The target was the MPN domain of UPF0758 protein Clos_1766 from Alkaliphilus oremlandii.

Target sequence: KIKGPDDVSNLLMEEMRYLNKEIFNILLLTTKHDIIAIENISVGSLNASIVHPREVFNRAIKRSSSAIILAHNHPSGDPNPSGEDINITKRLIEAGNIIGISVLDHIIIGDGVYFSMKEHKLI

Starting nanobody, numbered sequentially along its chain: QVQLVESGGGLVQPGGSLRLSCAASGFSSSDYHMIWVRQAPGKGPEWIAYISDDEPYIRDDSTKGRFTISRDNAKNTLYLQMTSLKPEDTALYYCARLDESYFSLWYRGPGTQVTVSS

Computed backbone of the complex, before any changes:
């Protein structure tokens, strides 16, 4: 069960902090925020990678998800979001609001540190 | 211009049936994944049925096997067949097109009202 961004970080930090490529994952959640699955959406820079809202929500729908959390890493170790990270997140939130699948947060994994867009009031 | 227009809603007694239609124009519905969503008074949107490459997926926890989704590509129309309707199914029902593009907005119709009451 996910209660906050620390839970996401505890789950993903060791797996994602040392990666040399950007990996964009989604956590698929029940209405009670239990984890259904964690799925990889893309490999490579978010600017060079294709994060398609259709693909994100196709995965979430096929797992009967009520909510999702976005997570990706920065190989630099710096978890601060780019403008593109924020724009992608806002677009996914808009799409989710139309179909009733909440995007609860976007967590960026750095080297032992993370950035939660929800905690920083970006979303 | 992309447009989705729902029809087939109305007042129905508990236990009744309705077939909702979503007429698409400005694009071919067979080229896109399509979804039915409902929104009950005072509640957030709830997806209920989805069709991907003519493969249907129904949200079983809320529909309990009472709904089916289909599409007629020749008529460019998406359908939601509802049976054994309950008061809890009262909602605005709308269809939406799941867009592939990173910069595209999702398109939805204005919806059709379904009211289940005696």
């Amino acid at each position: 069960k996910i209660k906050g961004p620390d839970d996401v970080s505890n789950l993903l930090m060791e797996e994602m902090r040392y990666l040399n490529k950007e990996i964009f994952n989604i956590l698929l959640l029940t209405t009670k925020h239990d984890i259904i699955a964690i799925e990889n959406i893309s490999v490579g820079s978010l600017n060079a990678s294709i994060v398609h809202p259709r693909e994100v929500f196709n995965r979430a729908i096929k797992r009967s998800s009520s909510a999702i959390i976005l997570a990706h890493n920065h190989p630099s170790g710096d978890p601060n979001p780019s403008g593109e990270d924020i724009n992608i997140t806002k677009r996914l939130i808009e799409a989710g609001n139309i179909i009733g699948i909440s995007v609860l947060d976007h967590i960026i994994i750095g080297d032992g540190v993370y950035f939660s867009m929800k905690e920083h009031k970006l979303i | 211009q992309v447009q989705l227009v729902e029809s087939g809603g109305g007042l129905v007694q508990p236990g009744g049936s309705l077939r909702l239609s979503c007429a698409a124009s400005g694009f071919s519905s067979s080229d896109y994944h399509m979804i039915w969503v409902r929104q009950a008074p005072g509640k957030g949107p709830e997806w209920i049925a989805y069709i991907s490459d003519d493969e249907p997926y129904i949200r079983d926890d809320s529909t309990k096997g009472r709904f089916t989704i289909s599409r007629d590509n020749a008529k460019n129309t998406l359908y939601l067949q509802m049976t054994s309707l309950k008061p809890e199914d009262t909602a605005l029902y709308y269809c939406a097109r799941l867009d592939e593009s990173y910069f595209s907005l999702w398109y939805r119709g204005p919806g059709t009202q379904v009211t289940v009451s005696s």

All structures and binding outcomes described here were computed, and none was measured.

## Variant 1: H33D

I'd call H33D a winner for predicted binding, and it became the parent, the design on which the next substitutions were made. In CDR1, H33 had rested against target R54 and hydrogen-bonded to it. Aspartate formed a salt bridge instead. Pairing opposite charges probably explained the gain, although binder P45 and W106 gave up some contacts.

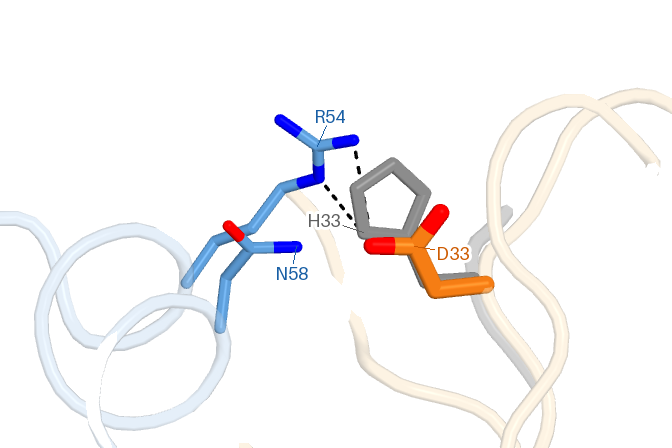
H33D beside target R54 and N58, with the old side chain in gray, the new one in orange and target residues in blue. These views use one predicted model apiece and draw its polar contacts as dashes; the text counts only contacts that most of the models share.

## Variant 2: S104G/W106A

With S104G/W106A, predicted affinity stayed about level, and the parent was kept. In CDR3, W106 had covered a hydrophobic patch formed by target I61, A95, I98 and I99. Alanine reached only A95 and I98, while binder position 104 remained peripheral. New packing by binder D33, P45 and Y50 may have offset the missing ring and a lost backbone hydrogen bond between binder W47 and target I99.

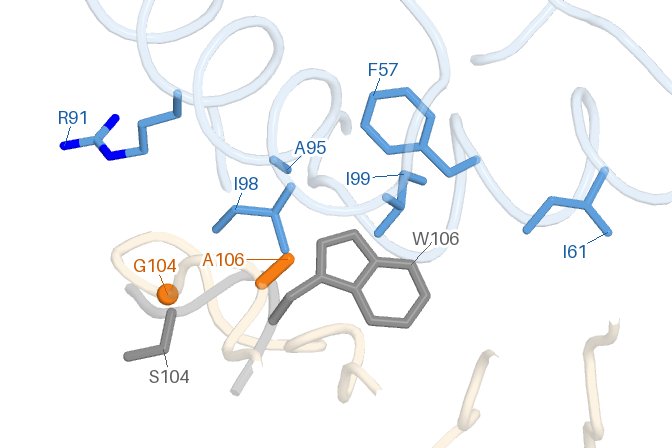
S104G/W106A with target F57, I61, R91, A95, I98 and I99.

## Variant 3: D33G/S52K/L105E/W106A

D33G/S52K/L105E/W106A was predicted to be roughly affinity-preserving and was not carried forward. Glycine removed the salt bridge to target R54, and binder K52 only grazed target N58. Binder L105 had lain against target P53, R91 and A95, but neither E105 nor A106 held a lasting contact. The binder shifted and picked up packing through its P45, R59 and Y94. The contacts did not readily explain why such losses cost so little.

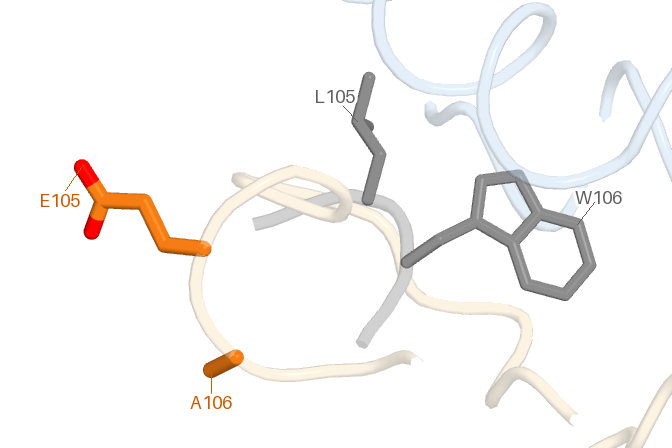
L105E/W106A, with the old binder overlaid on the new pose and no target residue near enough to draw.

## Variant 4: S52W/L105I

I'd call S52W/L105I a heavy loser for predicted binding. The variant could not be placed reliably on the target, so its contacts were unknown. In CDR2, S52 had sat at the edge of target R54 and N58, where tryptophan may have been too bulky. Isoleucine branches closer to the backbone than leucine and could also have disturbed packing at binder position 105.

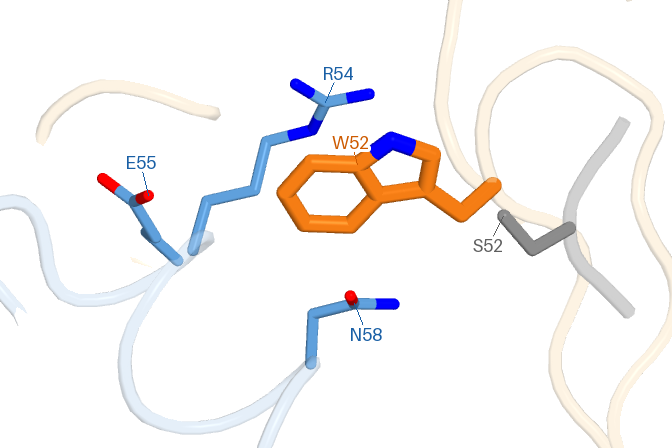
S52W with target R54, E55 and N58.

## Variant 5: E100Y

With E100Y, predicted affinity fell below that of the parent. In CDR3, E100 had only brushed target R54, whereas tyrosine lay against it. Despite some added packing elsewhere, binder I35 lost target I61, and binder R59 lost its hydrogen bond to target S66. Those losses, or the removal of a negative charge near the arginine, may have outweighed what the ring offered.

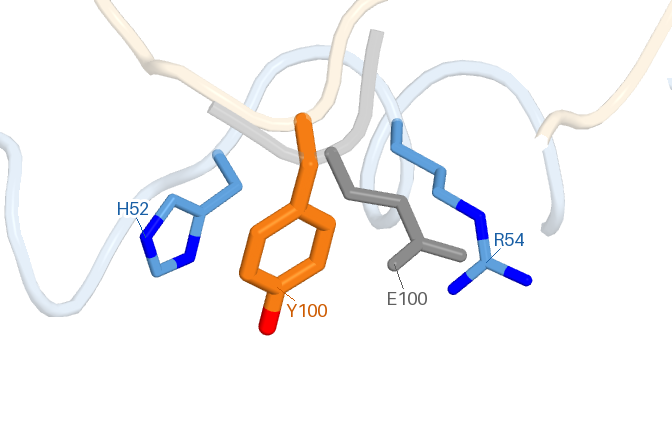
E100Y with target H52 and R54.

## Variant 6: Y57F/W106E

Y57F/W106E was computed to be affinity-lowering. In CDR2, phenylalanine kept the contact that Y57 had made with target K62. Glutamate at binder position 106, however, left the hydrophobic patch, and the binder moved to a different pose. Burying a carboxylate among nonpolar side chains is costly, which made W106E the likelier cause, though this pair did not isolate it.

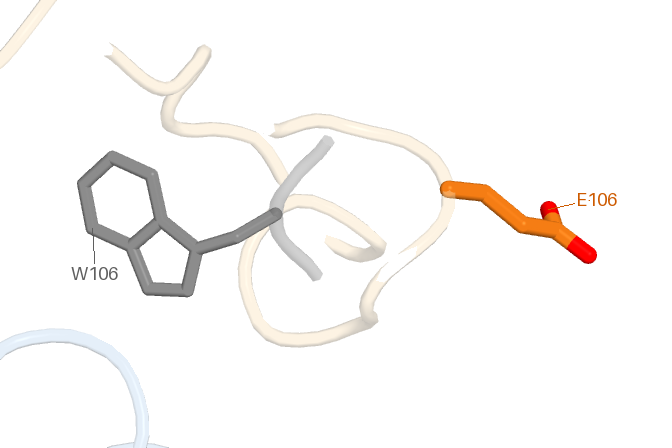
W106E, with the old binder overlaid on the new pose and no target residue within drawing range.

## Variant 7: D33Y/S52D

I'd call D33Y/S52D a loser for modelled binding, by a wide margin. Binder Y33 traded the salt bridge with target R54 for a hydrogen bond and leaned on both R54 and N58. Binder D52 formed a new salt bridge to target K62. Meanwhile, binder I35 and W106 lost target I61 and I99, respectively. The new charge pair apparently could not make up for losing the old one along with hydrophobic packing.

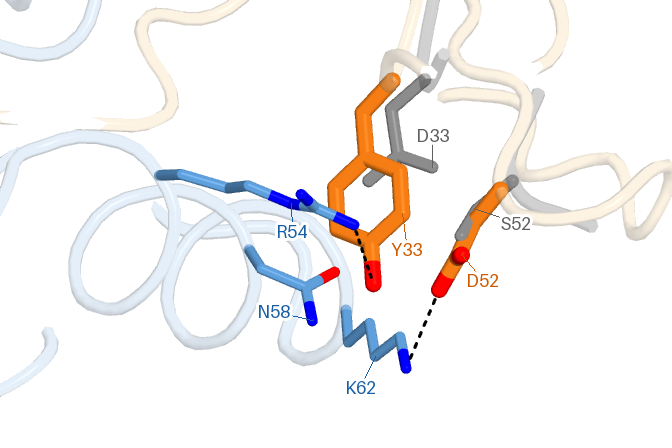
D33Y/S52D with target R54, N58 and K62.

## Variant 8: Y57V/L98F/L105K/W106Q

With Y57V/L98F/L105K/W106Q, predicted affinity dropped far below that of the parent. Binder V57 touched target I61 as well as K62. In CDR3, L98 had contacted only target R54, and phenylalanine added F57, I61 and I99. On the other hand, binder K105 disengaged, and Q106 lay against target E94, A95 and I98, missing I61 and I99. Making the neighboring binder positions 105 and 106 polar may have cost more than the added packing returned.

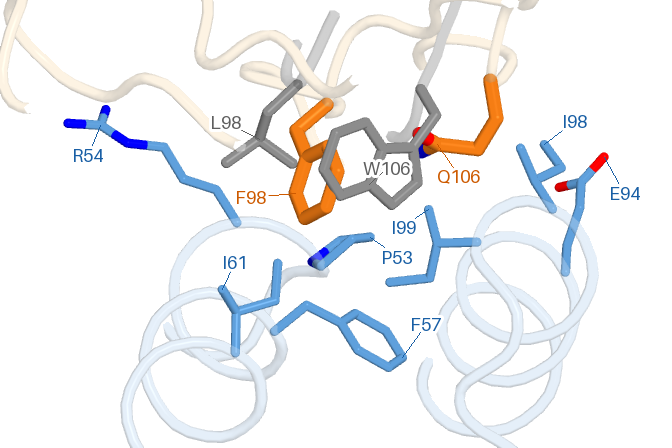
L98F/W106Q with target P53, R54, F57, I61, E94, I98 and I99.

## Variant 9: R59L/F103E

R59L/F103E was predicted to be strongly affinity-lowering. In CDR2, R59 had hydrogen-bonded to target S66, which a leucine side chain cannot do. In CDR3, F103 had made only a glancing contact with target R91. No dependable arrangement of the complex emerged, so the size of the loss went unexplained and neither substitution could be singled out.

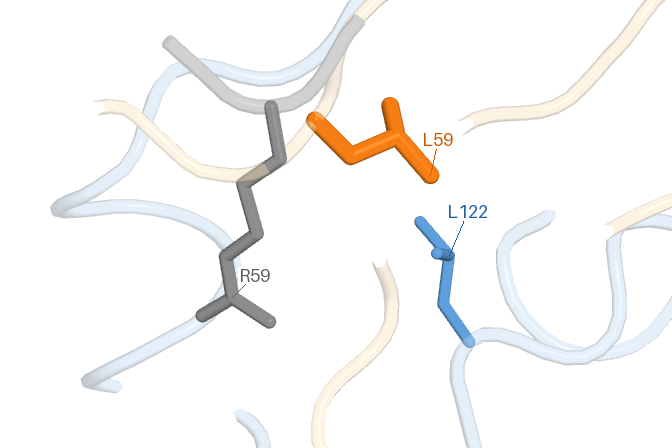
R59L with target L122, the old binder overlaid on the new pose.

## Variant 10: L98E/Y102P

I'd call L98E/Y102P a loser for computed binding. Binder E98 kept the leucine's packing against target R54 and added a salt bridge. In CDR3, P102 made a backbone hydrogen bond to target R91, which tyrosine had only skimmed. These contacts looked favorable and did not explain the result. Possible costs included stripping water from the glutamate and the move of binder R59's hydrogen bond from target S66 to T31.

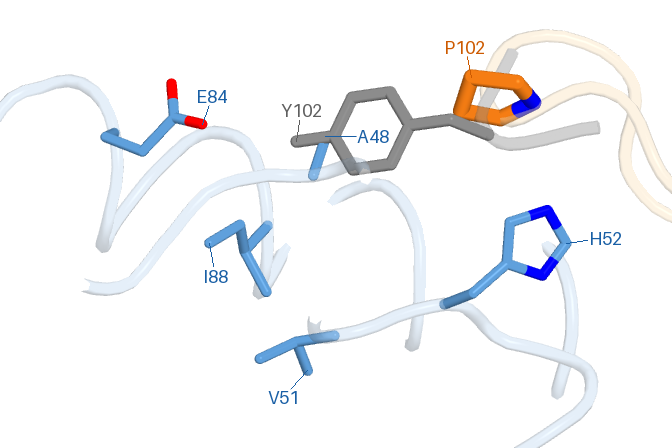
Y102P with target A48, V51, H52, E84 and I88.

## Variant 11: W106Q

With W106Q, predicted affinity diminished sharply. Glutamine retained none of the tryptophan's contacts with target I61, A95, I98 and I99. The binder repositioned, and its I35 also came away from target I61. Because this substitution was made alone, it gave direct support to the inference that the patch was poorly suited to a polar side chain.

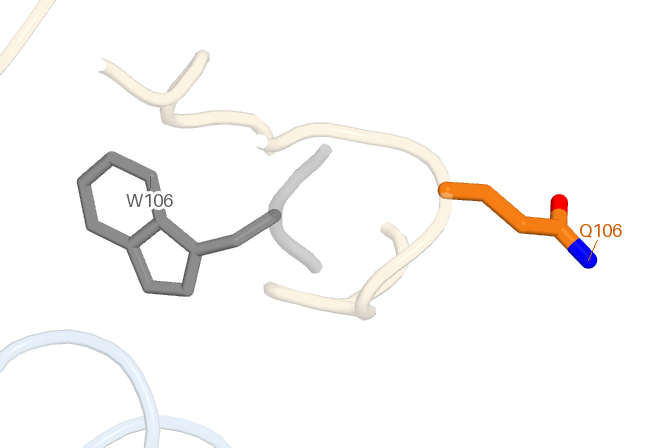
W106Q, with the old binder overlaid on the new pose and no target residue close enough to show.

## Variant 12: S104G/W106V

S104G/W106V was predicted to be slightly affinity-enhancing, and both substitutions joined H33D in the new parent. Valine nestled against target P53, A95 and I98, giving up the tryptophan's reach to I61 and I99. Glycine dropped the serine's faint contact with target R91, and binder D33, P45 and Y50 gained packing.

This design differed from variant 2 only in having valine for alanine at position 106. The branched side chain probably filled the patch a little better, and this time binder W47 kept its backbone hydrogen bond to target I99.

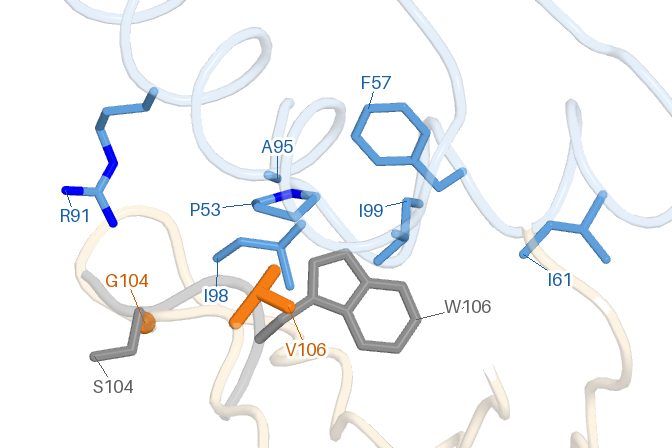
S104G/W106V with target P53, F57, I61, R91, A95, I98 and I99.

## Variant 13: S52Y

I'd call S52Y a loser for predicted binding. In the new parent, binder S52 had hydrogen-bonded to target R54, and tyrosine replaced that bond with packing. CDR3 gained contacts, but binder I35, Y50 and Y94 lost packing against target I61, N58 and I98, respectively. As in variant 4, a large aromatic residue seemed a poor fit at this position.

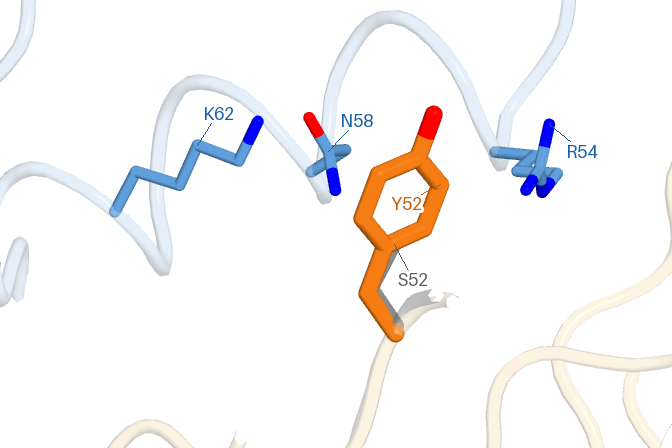
S52Y with target R54, N58 and K62.

## Variant 14: L105E

With L105E, computed affinity declined relative to the parent. Binder L105 had by now been only lightly in touch with target R91, and glutamate formed no lasting contact despite its complementary charge. Binder D33 and L98 also lost packing against target R54, as did binder Y50 against target N58. The cost may therefore have been indirect.

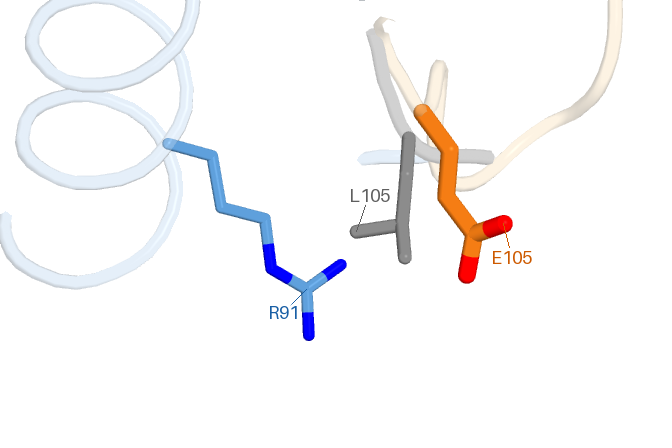
L105E with target R91.

## Variant 15: R59N/Y102V

R59N/Y102V was modelled as about affinity-preserving, and the parent stayed unchanged. Asparagine lost the hydrogen bond to target S66. Binder Y102 had rested against target S49 and R91, hydrogen-bonding to E84 and, through its backbone, to R91, whereas valine made only marginal contacts. Binder W47 and L98 gained packing against target I99 as binder I35 lost it. The hydrogen bonds were apparently either dispensable or offset by this rearrangement.

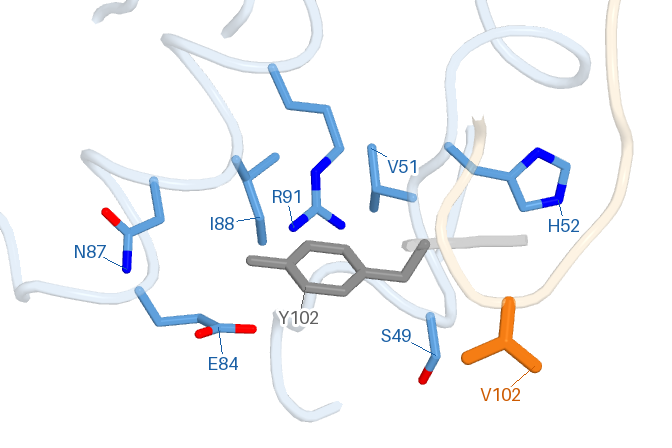
Y102V with target S49, V51, H52, E84, N87, I88 and R91.

## Variant 16: E100P/Y102P/F103E/L105E

I'd call E100P/Y102P/F103E/L105E a winner for predicted binding, and the whole set entered the parent. Binder P100 gave up the salt bridge to target R54 and the backbone hydrogen bond to target H52 that E100 had made in the preceding parent. Binder P102 sat against target S49 and H52 and kept the backbone bond to R91. The new glutamates made little or no contact. Elsewhere, binder W47 and V106 gained packing against target I99, and binder L98 reached target P53.

Proline restricts the backbone, so CDR3 may have been held in a shape that seated these hydrophobic residues better. No single substitution could take the credit. L105E had lowered predicted affinity alone, and Y102P and F103E had each appeared in losing pairs, suggesting that context mattered.

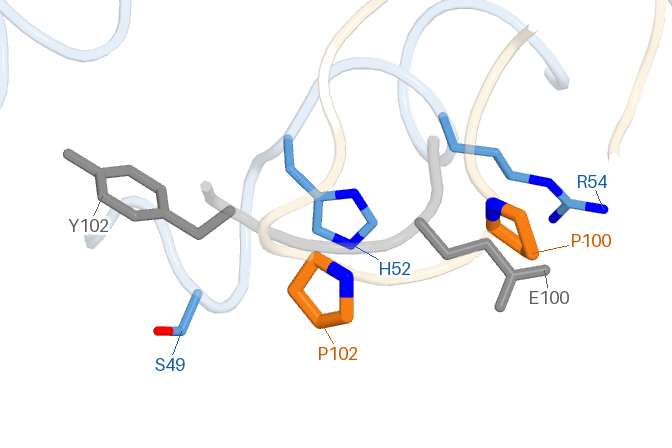
E100P/Y102P with target S49, H52 and R54, the old binder overlaid on the new pose.

## Variant 17: V106E

With V106E, predicted affinity fell below that of the new parent. Valine had contacted target A95, I98 and I99. Glutamate kept A95, reached target P53 and formed a salt bridge with target R91, but abandoned both isoleucines. Binder W47 also lost its packing against target I99. Even with a charged partner available, a polar residue seemed unable to replace hydrophobic contact here.

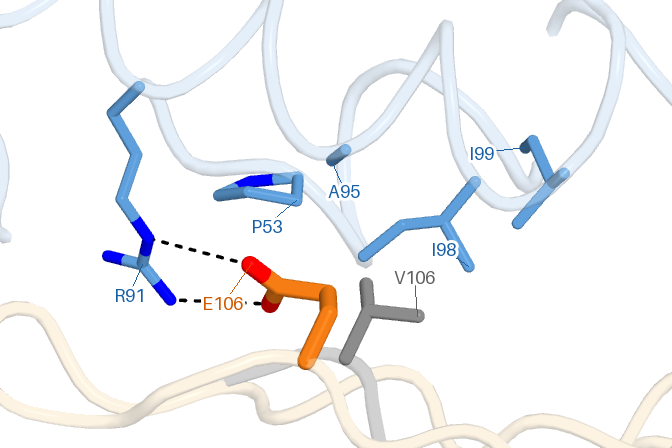
V106E with target P53, R91, A95, I98 and I99.

## Variant 18: R59T/L98Y

R59T/L98Y was predicted to be affinity-lowering and was not kept. Binder Y98 extended the leucine's contacts with target P53 and R54 to F57 and I99. Threonine lost the hydrogen bond to target S66, and binder W47 lost both its packing and its backbone bond with target I99. The tyrosine may have displaced W47 from that residue, although its effect could not be separated from that of R59T.

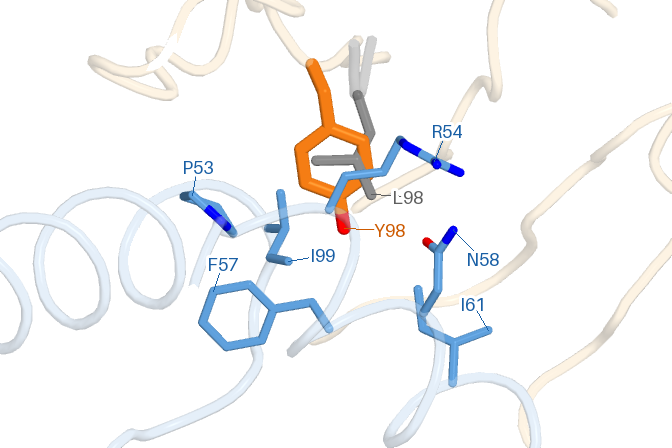
L98Y with target P53, R54, F57, N58, I61 and I99.

## The final design

The best design overall was variant 16, carrying H33D/E100P/Y102P/F103E/S104G/L105E/W106V. Its predicted binding was far better than that of the starting nanobody, and its interface was modelled with confidence.

Final sequence: QVQLVESGGGLVQPGGSLRLSCAASGFSSSDYDMIWVRQAPGKGPEWIAYISDDEPYIRDDSTKGRFTISRDNAKNTLYLQMTSLKPEDTALYYCARLDPSPEGEVYRGPGTQVTVSS

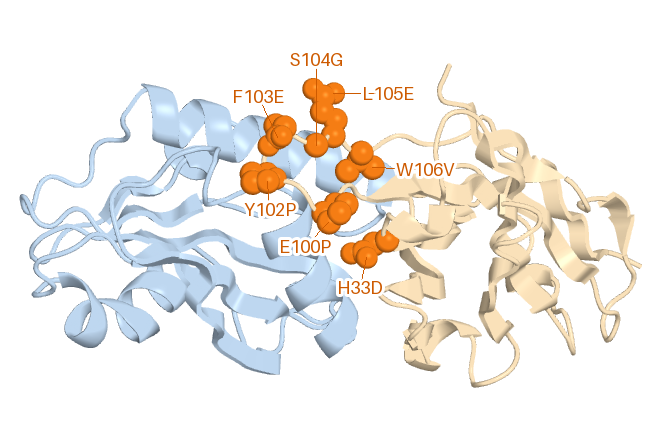
The whole final complex, with the target in pale blue, the binder in pale orange and side chains that differ from the start as orange spheres.

## What this target wanted from a binder

The predictions favored hydrophobic cover for target A95, I98 and I99. Binder V106 supplied it together with I35 and the framework residues V37, W47, Y94 and R108, with W47 also bonding to the backbone of target I99. From CDR2, Y50 engaged target N58 and I61, Y57 met target K62, and R59 hydrogen-bonded to target S66. The framework residues, I35 and Y50 were never varied, so their importance was inferred from contacts alone.

At the binder positions that were varied, the predictions favored aspartate at 33 opposite target R54, although one combination tolerated its loss. They also favored serine at 52, leucine at 98 and a nonpolar side chain at 106, where valine accompanied by G104 slightly outdid tryptophan. Prolines at 100 and 102 were favored as a set with E103 and E105.

The predictions disfavored glutamate or glutamine at binder position 106, tyrosine at 52 or 100, and L105E on its own. Every combination that replaced binder L98 also fared worse. Extra salt bridges and larger aromatic contacts were unreliable guides to predicted affinity, particularly when existing contacts with target I61 or I99 were lost along the way.